Editing a nanobody against a sarcosine oxidase gamma subunit

A threonine on the target's last helix sits at the centre of this binding site, ringed by hydrophobic side chains from a nanobody. The target belongs to the sarcosine oxidase gamma subunit family and comes from Alphaproteobacteria. None of these binders has been made or tested; all structures and outcomes are computed.

Target sequence: MAFNSTVETLPEMGRFSLRCKRENTVAMSKALGFELPSSISEIAQSGNRSVLKLGPDEWMLTCPMEERSAIERSFAAIYPDAVHSLTDISSREVSIRISGPEAEELLTTSCPRDLSELKSGRGVRTIFDSVQVILTREDRDQFRLDVWRSFVPHVMGLLTVAVAEFECGL

Starting nanobody: EVQLVESGGGLVQAGGSLRLSCAASGSISIYNIMRWYRQAPGKQRELVASISSDGRTNYVDSVKGRFTISRDNAENTLYLQMNSLKPEDTAVYYCWDLTYDGTLRPYWGQGTQVTVSS

The predicted pose of the binder on its target:
Amino acid sequence: MAFNSTVETLPEMGRFSLRCKRENTVAMSKALGFELPSSISEIAQSGNRSVLKLGPDEWMLTCPMEERSAIERSFAAIYPDAVHSLTDISSREVSIRISGPEAEELLTTSCPRDLSELKSGRGVRTIFDSVQVILTREDRDQFRLDVWRSFVPHVMGLLTVAVAEFECGL
Amino acid sequence: EVQLVESGGGLVQAGGSLRLSCAASGSISIYNIMRWYRQAPGKQRELVASISSDGRTNYVDSVKGRFTISRDNAENTLYLQMNSLKPEDTAVYYCWDLTYDGTLRPYWGQGTQVTVSS
């Protein structure tokens, strides 16, 4: 038994989809309490809050569940002066952590992206088989998949097959 | 936690048949993979057959055409139909289940003895 990696679901956390135009990003940073990342795939963190830039006008915010209301109030306080969309997606998504020496190889069974190019502390929207996911490289051998709840059974099924192939070489 | 209990082993003459069962209980995911392994005296444990939750099967060459793996997902039960048994099939047969219970991990049964006399 040479397989020494783990696949596990993480506890629920607060999640928001933030969208705004470039002209409003300074106001968004002020409402959040720290500077939004300016480069796609970049993650910024302060305290227990984290933000990943997913696209030109899109970020994903994560926080402890108990901080959701404070974030909502801070962003509501600047609307409509700084136009934005903030959507609570906490219940829509599940985080799966994949850790260990086989983690990268396990992910490559269903992810077409060259994971050697994804540096630690960065995240991307990508595809896992046929499912859109957000993939974060948390450390050299530690990854997180953020998956829509309805697709979790499919993603877990694919990961189960991949792990079974490492266990016995079938 | 998952528990696996094998049954159906015993003594049989060469050319005979046996049907093994493995009852799985506990927190079993719908996308698990189940397998039979066997271990003959003085030898390493070896894979016999594998079945996915959607019914796809794989066999080692030495048992192809003689053994059939199947599962009943409603009862969480794994089967191995063993036909045309040979003395070389003598071993302890183990049930194995790779399933998710908050963490994706394999579970083993205690095994059931199959003895094929010549």

Numbering runs sequentially along each chain, without an antibody scheme. The site combines the target's helix, from Met156 to Cys168, with its strand from Thr6 to Thr9. Edited residues always belong to the nanobody, in CDR1 (positions 30 to 35 here) or CDR3 (96 to 106), and the residues they touch belong to the target. Each design is built on and compared with the reference, the best so far.

What does Tyr31Phe/Leu104Phe do to binding? Tyr31 rests against Pro153 and Gly157. Leu104 forms a backbone hydrogen bond with Val7 and nestles among Val7, Thr160 and Val163.

Result: It greatly impairs predicted binding. No reliable binding arrangement emerges. A rigid ring may fit poorly between strand and helix, though the lost hydroxyl at 31 could also matter.

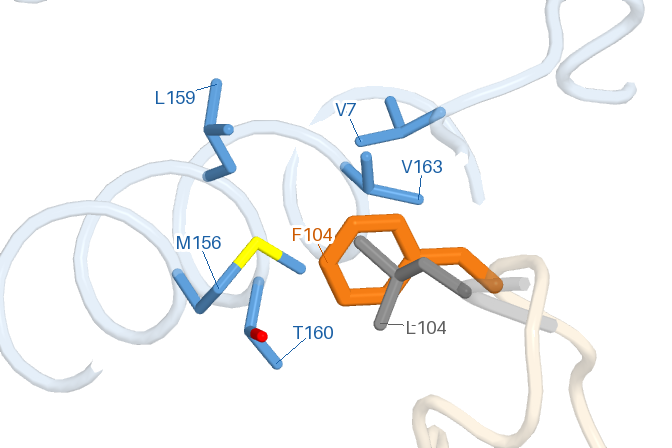
Leu104Phe, old side chain gray and new orange, with target residues including Val7, Thr160 and Val163 in blue. In every panel, a dashed line is a polar contact in that particular model; the text follows the consensus of the predictions, so the two can differ.

Is Tyr31Lys/Pro106Ala a favourable change? Tyr31 touches Pro153 and Gly157, while Pro106 grazes Glu167.

Result: Yes, it is predicted to be favourable, and both edits enter the reference. Lys31 touches only Gly157, and Ala106 has no lasting contact. The contacts do not explain the gain, although removing proline's backbone constraint may help CDR3 settle.

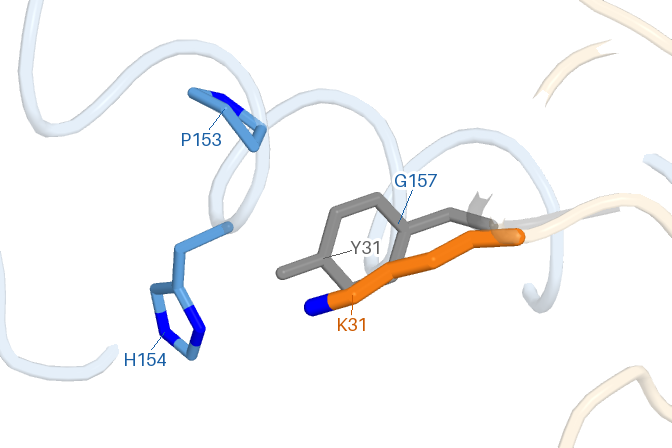
Tyr31Lys beside target Pro153, His154 and Gly157.

Would Asn32Met/Ile33Val/Leu98Arg make a stronger or weaker candidate? Asn32 has no regular partner. Ile33 covers Thr160, Val161 and Ala164, and Leu98 covers Thr160, Val163 and Ala164.

Result: Much weaker, the prediction suggests. The nanobody cannot be placed with confidence. One plausible cost is burying arginine's charge against a largely nonpolar helix face.

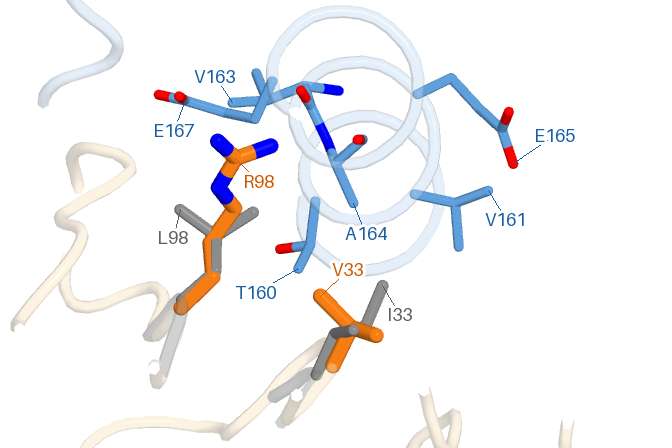
Leu98Arg/Ile33Val overlaid on the reference pose, near target Thr160, Val161, Val163 and Ala164.

What's the verdict on Gly102Leu/Leu104Phe? Gly102 and Leu104 bond backbone to backbone with Thr9 and Val7 respectively, and the leucine also reaches the helix.

Result: Unfavourable, with far weaker predicted binding. The complex is uncertain, and extra bulk may disturb the pairing with the strand. Leu104Phe again accompanies a large loss, but is not tested alone.

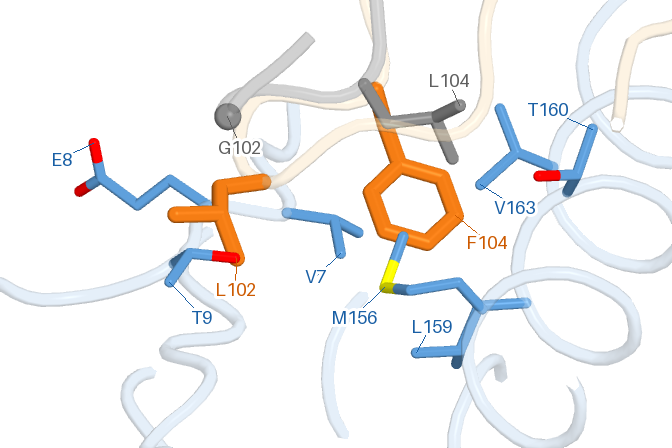
Leu104Phe/Gly102Leu overlaid on the reference pose, near target Val7, Thr9 and Thr160.

How does Ile33Val/Arg35His affect binding? Ile33 lies on Thr160, Val161 and Ala164. Arg35 hydrogen-bonds to the backbone of Ala164 and leans on that residue and Cys168.

Result: It sharply impairs modelled binding, leaving no dependable pose. Both side chains shrink, so valine may cover less of the helix and histidine may fall short of the backbone that arginine reaches.

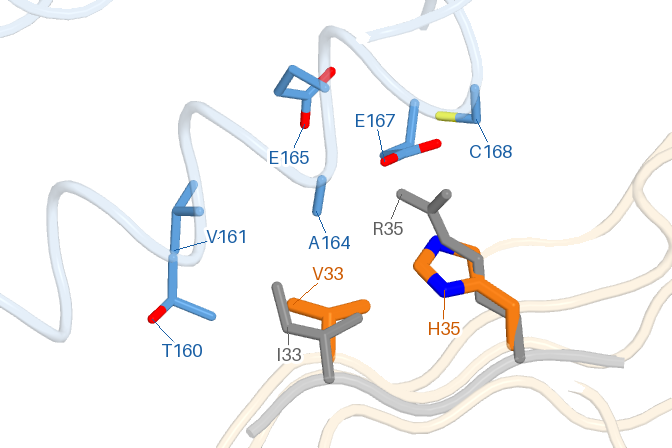
Arg35His/Ile33Val overlaid on the reference pose, near target Val161, Ala164 and Cys168.

Does Asn32Arg/Tyr100Arg count as favourable? Asn32 makes no steady contact, whereas Tyr100 hydrogen-bonds to Thr9, including its backbone, and rests on Met156.

Result: No, it is predicted to be very unfavourable. No clear binding mode remains. Arginine can donate hydrogen bonds, but probably cannot reproduce the fit of tyrosine's ring and hydroxyl.

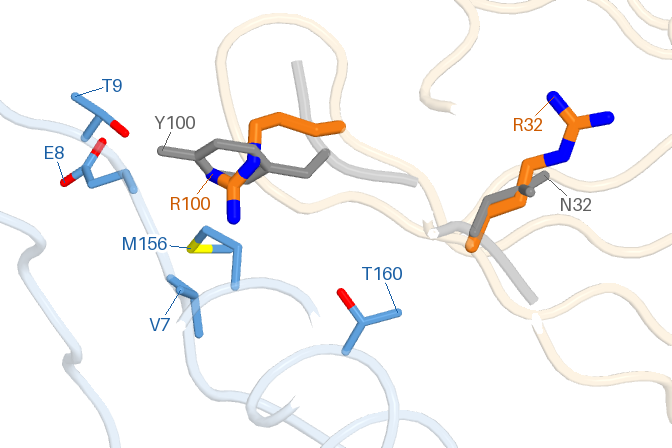
Tyr100Arg/Asn32Arg overlaid on the reference pose, near target Thr9, Met156 and Thr160.

Is Asn32Phe/Leu98Ile/Thr103Ser a stronger or weaker candidate? Asn32 lacks a consistent partner, Leu98 sits on Thr160, Val163 and Ala164, and Thr103 touches Glu8.

Result: Far weaker, by prediction, and its position on the target is unresolved. Isoleucine branches closer to the backbone than leucine and may fit the helix poorly, though either other edit could contribute.

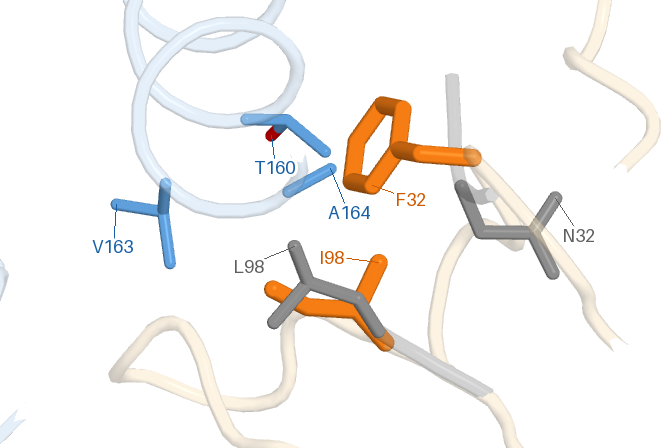
Leu98Ile/Asn32Phe overlaid on the reference pose, near target Thr160, Val163 and Ala164.

What's the verdict on Ile33Tyr/Tyr100Thr? Ile33 meets the helix around Val161, and Tyr100 spans Thr9 and Met156.

Result: Unfavourable, with a large drop in computed binding. There is no trustworthy pose to inspect. Tyrosine may crowd the helix at 33, while threonine at 100 is probably too short to bridge strand and helix.

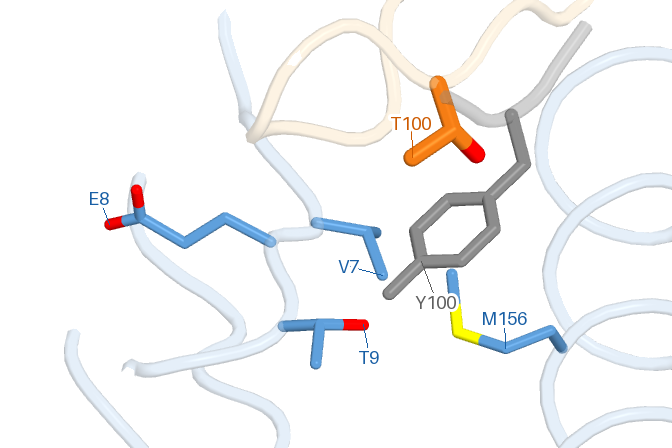
Tyr100Thr beside target Val7, Glu8, Thr9 and Met156.

What does Ile30Ser/Lys31Tyr/Thr103Val do to binding? Ile30 has no stable contact, Lys31 touches Gly157, and Thr103 lies against Glu8.

Result: It enhances predicted binding, and all three edits join Ala106 in the reference. Ser30 remains unengaged, Val103 keeps the Glu8 contact, and Tyr31 covers Gly157, Thr160 and Val161. The ring may suit the open surface over glycine, and valine favours an extended backbone. Since tyrosine was also there at the start, its benefit may depend on the surrounding edits.

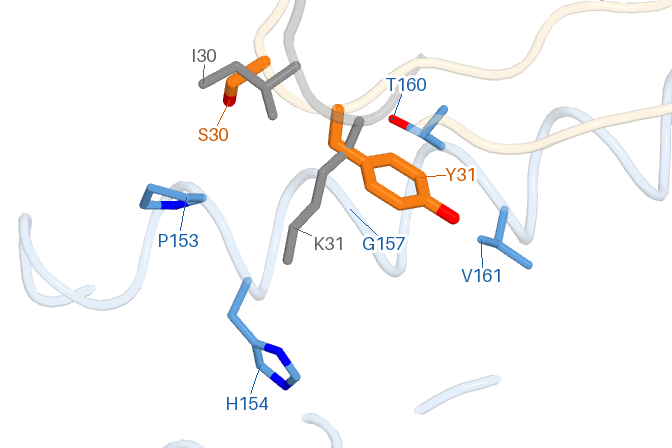
Lys31Tyr/Ile30Ser with target Gly157, Thr160 and Val161.

Is Arg35Tyr/Leu98Phe/Tyr100Val a favourable change? Arg35 bonds to the Ala164 backbone, Leu98 presses on the helix, and Tyr100 links Thr9 with Met156.

Result: No, the prediction is strongly unfavourable, with no convincing complex. Valine cannot make side-chain hydrogen bonds, and the new rings may be awkward against the helix.

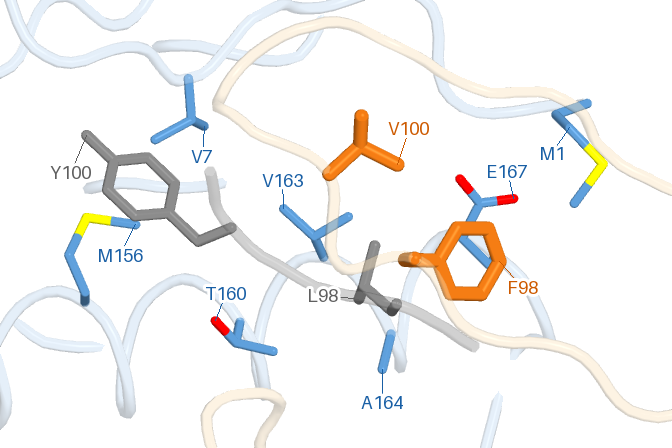
Leu98Phe/Tyr100Val overlaid on the reference pose, near target Met156, Thr160, Val163 and Ala164.

Would Tyr31Val/Ile33His/Gly102Glu be stronger or weaker? Tyr31 and Ile33 now share Thr160 and Val161, with Tyr31 also on Gly157. Gly102 pairs with the Thr9 backbone.

Result: Much weaker, according to the prediction, and the new contacts cannot be read reliably. Polar histidine may suit the helix poorly, and the loop may need glycine's flexibility.

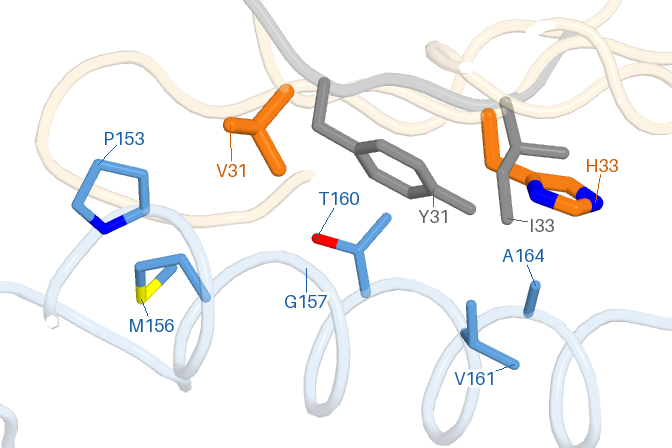
Tyr31Val/Ile33His beside target Gly157, Thr160 and Val161.

What's the verdict on Trp96Phe/Gly102Ser? Trp96 lies against Ala164 and Glu167, and Gly102 makes its backbone bond to Thr9.

Result: Unfavourable, with much weaker binding expected. Phe96 keeps Glu167 but loses Ala164, while Ser102 preserves the bond. The smaller ring may leave a gap, or serine may strain the turn; the two effects are not separated.

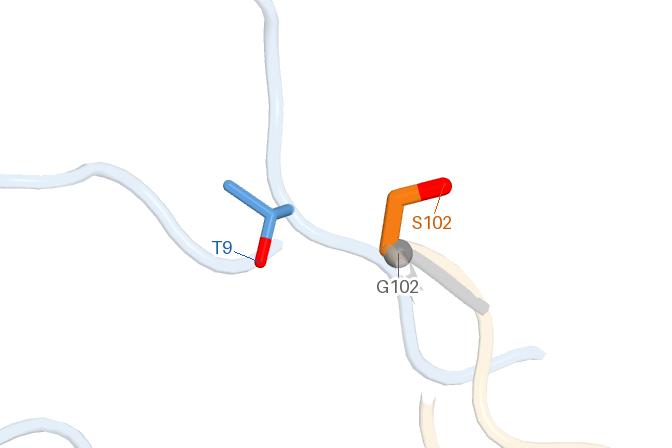
Gly102Ser beside target Thr9.

How does Trp96Val/Leu98Ser affect binding? Together, Trp96 and Leu98 cover Thr160, Val163, Ala164 and Glu167.

Result: It severely impairs predicted binding. The nanobody finds no well-defined position, probably because the smaller side chains remove much of the nonpolar surface facing the helix.

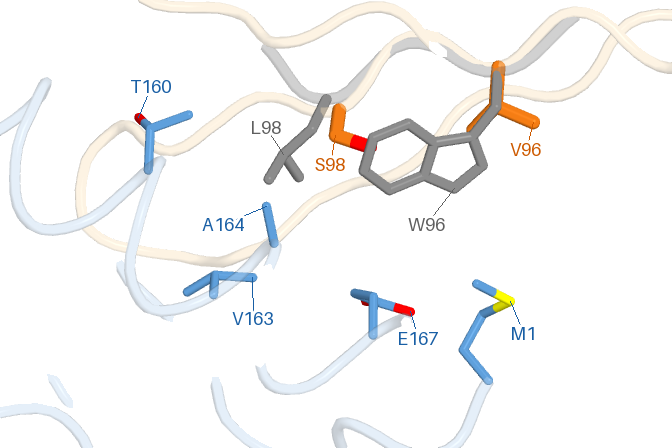
Leu98Ser/Trp96Val overlaid on the reference pose, near target Val163, Ala164 and Glu167.

Is Arg35Thr/Leu104Met/Ala106Asn favourable? Arg35 holds Ala164 and Cys168, Leu104 sits among Val7, Thr160 and Val163, and Ala106 brushes Glu167 in this reference.

Result: No, it is computed to be highly unfavourable. Thr35 loses the hydrogen bond and only grazes Cys168, Met104 retains leucine's contacts, and Asn106 skims Phe3. The pose shifts, and the nanobody's Tyr31 leaves Val161. Losing the arginine anchor is a plausible cause.

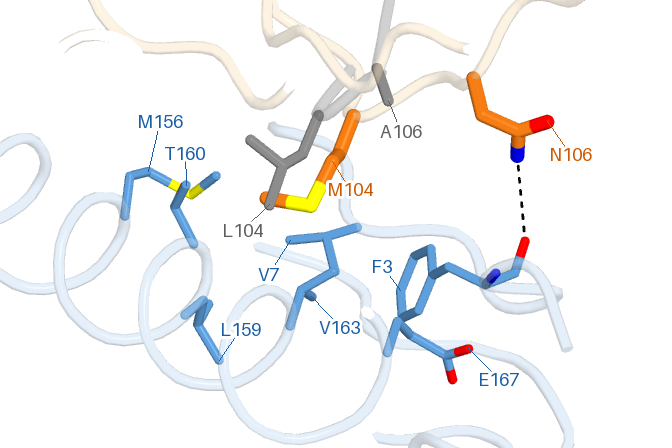
Leu104Met/Ala106Asn with target Phe3, Val7, Val163 and Glu167.

Would Leu98Ile/Tyr100Leu make a stronger or weaker candidate? Leu98 touches Thr160, Val163 and Ala164, while Tyr100 bonds to Thr9 and touches Met156.

Result: Far weaker, the prediction suggests. Ile98 reaches only Val163, and Leu100 keeps Met156 but loses the bonds to Thr9. Hydrophobicity alone seems insufficient where shape and hydrogen bonding also contribute.

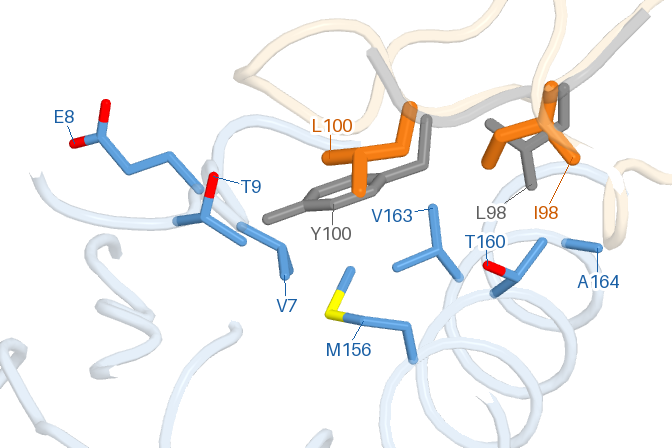
Tyr100Leu/Leu98Ile beside target Thr9, Met156, Thr160 and Val163.

What's the verdict on Leu98Pro/Gly102Ser/Leu104Ile? Leu98 faces the helix, while Gly102 and Leu104 pair with the strand at Thr9 and Val7.

Result: Unfavourable, with a steep fall in predicted binding and no settled pose. Proline restricts the backbone and removes its amide hydrogen, which could distort CDR3 on top of any cost from the other edits.

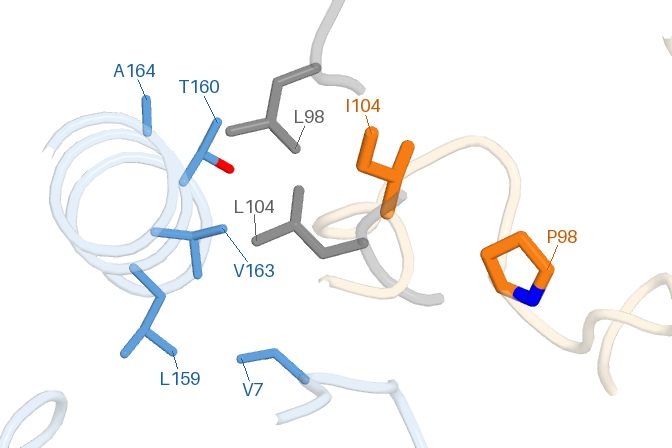
Leu104Ile/Leu98Pro overlaid on the reference pose, near target Val7, Thr160 and Val163.

What does Asp101Ser/Arg105Lys/Ala106Pro do to binding? Asp101 and Arg105 have no persistent target contacts, and Ala106 lightly touches Glu167.

Result: It impairs predicted binding. Ser101 and Lys105 stay unengaged, and Pro106 rests on Glu167. Elsewhere in the nanobody, Tyr100 gains Glu8, Tyr31 trades Thr160 and Val161 for Pro153 and Met156, and Gly102 loses its bond to Thr9. A change in loop shape may be spreading across the interface.

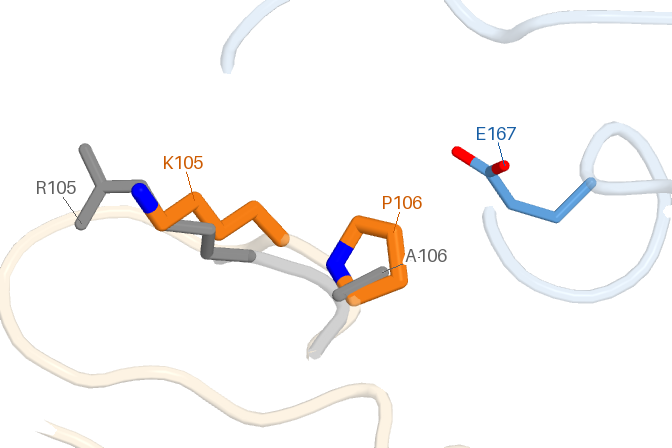
Ala106Pro/Arg105Lys with target Glu167.

The best design overall comes from the Ile30Ser/Lys31Tyr/Thr103Val step. Because position 31 returns to tyrosine, its net difference from the start is Ile30Ser/Thr103Val/Pro106Ala. It is predicted to bind far better than the starting nanobody, with a confidently modelled interface.

Final nanobody: EVQLVESGGGLVQAGGSLRLSCAASGSISSYNIMRWYRQAPGKQRELVASISSDGRTNYVDSVKGRFTISRDNAENTLYLQMNSLKPEDTAVYYCWDLTYDGVLRAYWGQGTQVTVSS

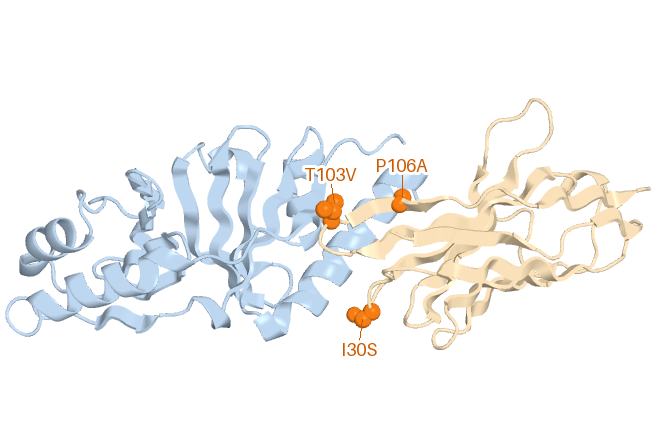
The final complex, target pale blue and nanobody pale orange, with side chains that differ from the start as orange spheres.

The predictions favour a binder that holds the target's helix and strand together. Against the helix, they favour an aromatic Tyr31 over Gly157, closely fitting aliphatic side chains at Ile33 and Leu98 around Thr160, a broad Trp96 ring by Ala164 and Glu167, and a long hydrogen-bond donor, Arg35, reaching the Ala164 backbone. Along the strand, they favour Tyr100 bridging Thr9 and Met156, Val103 beside Glu8, and backbone pairing through a flexible Gly102 and an aliphatic Leu104. Small residues at the peripheral positions 30 and 106 accompany the gains.

They disfavour designs that put charge or different branching at 98, shorten 35, 96 or 100, add a ring at 33 or 104, or replace Gly102. Every design combines edits, so these preferences are inferences, but the predicted gains come from keeping the central contacts and adjusting the residues around them.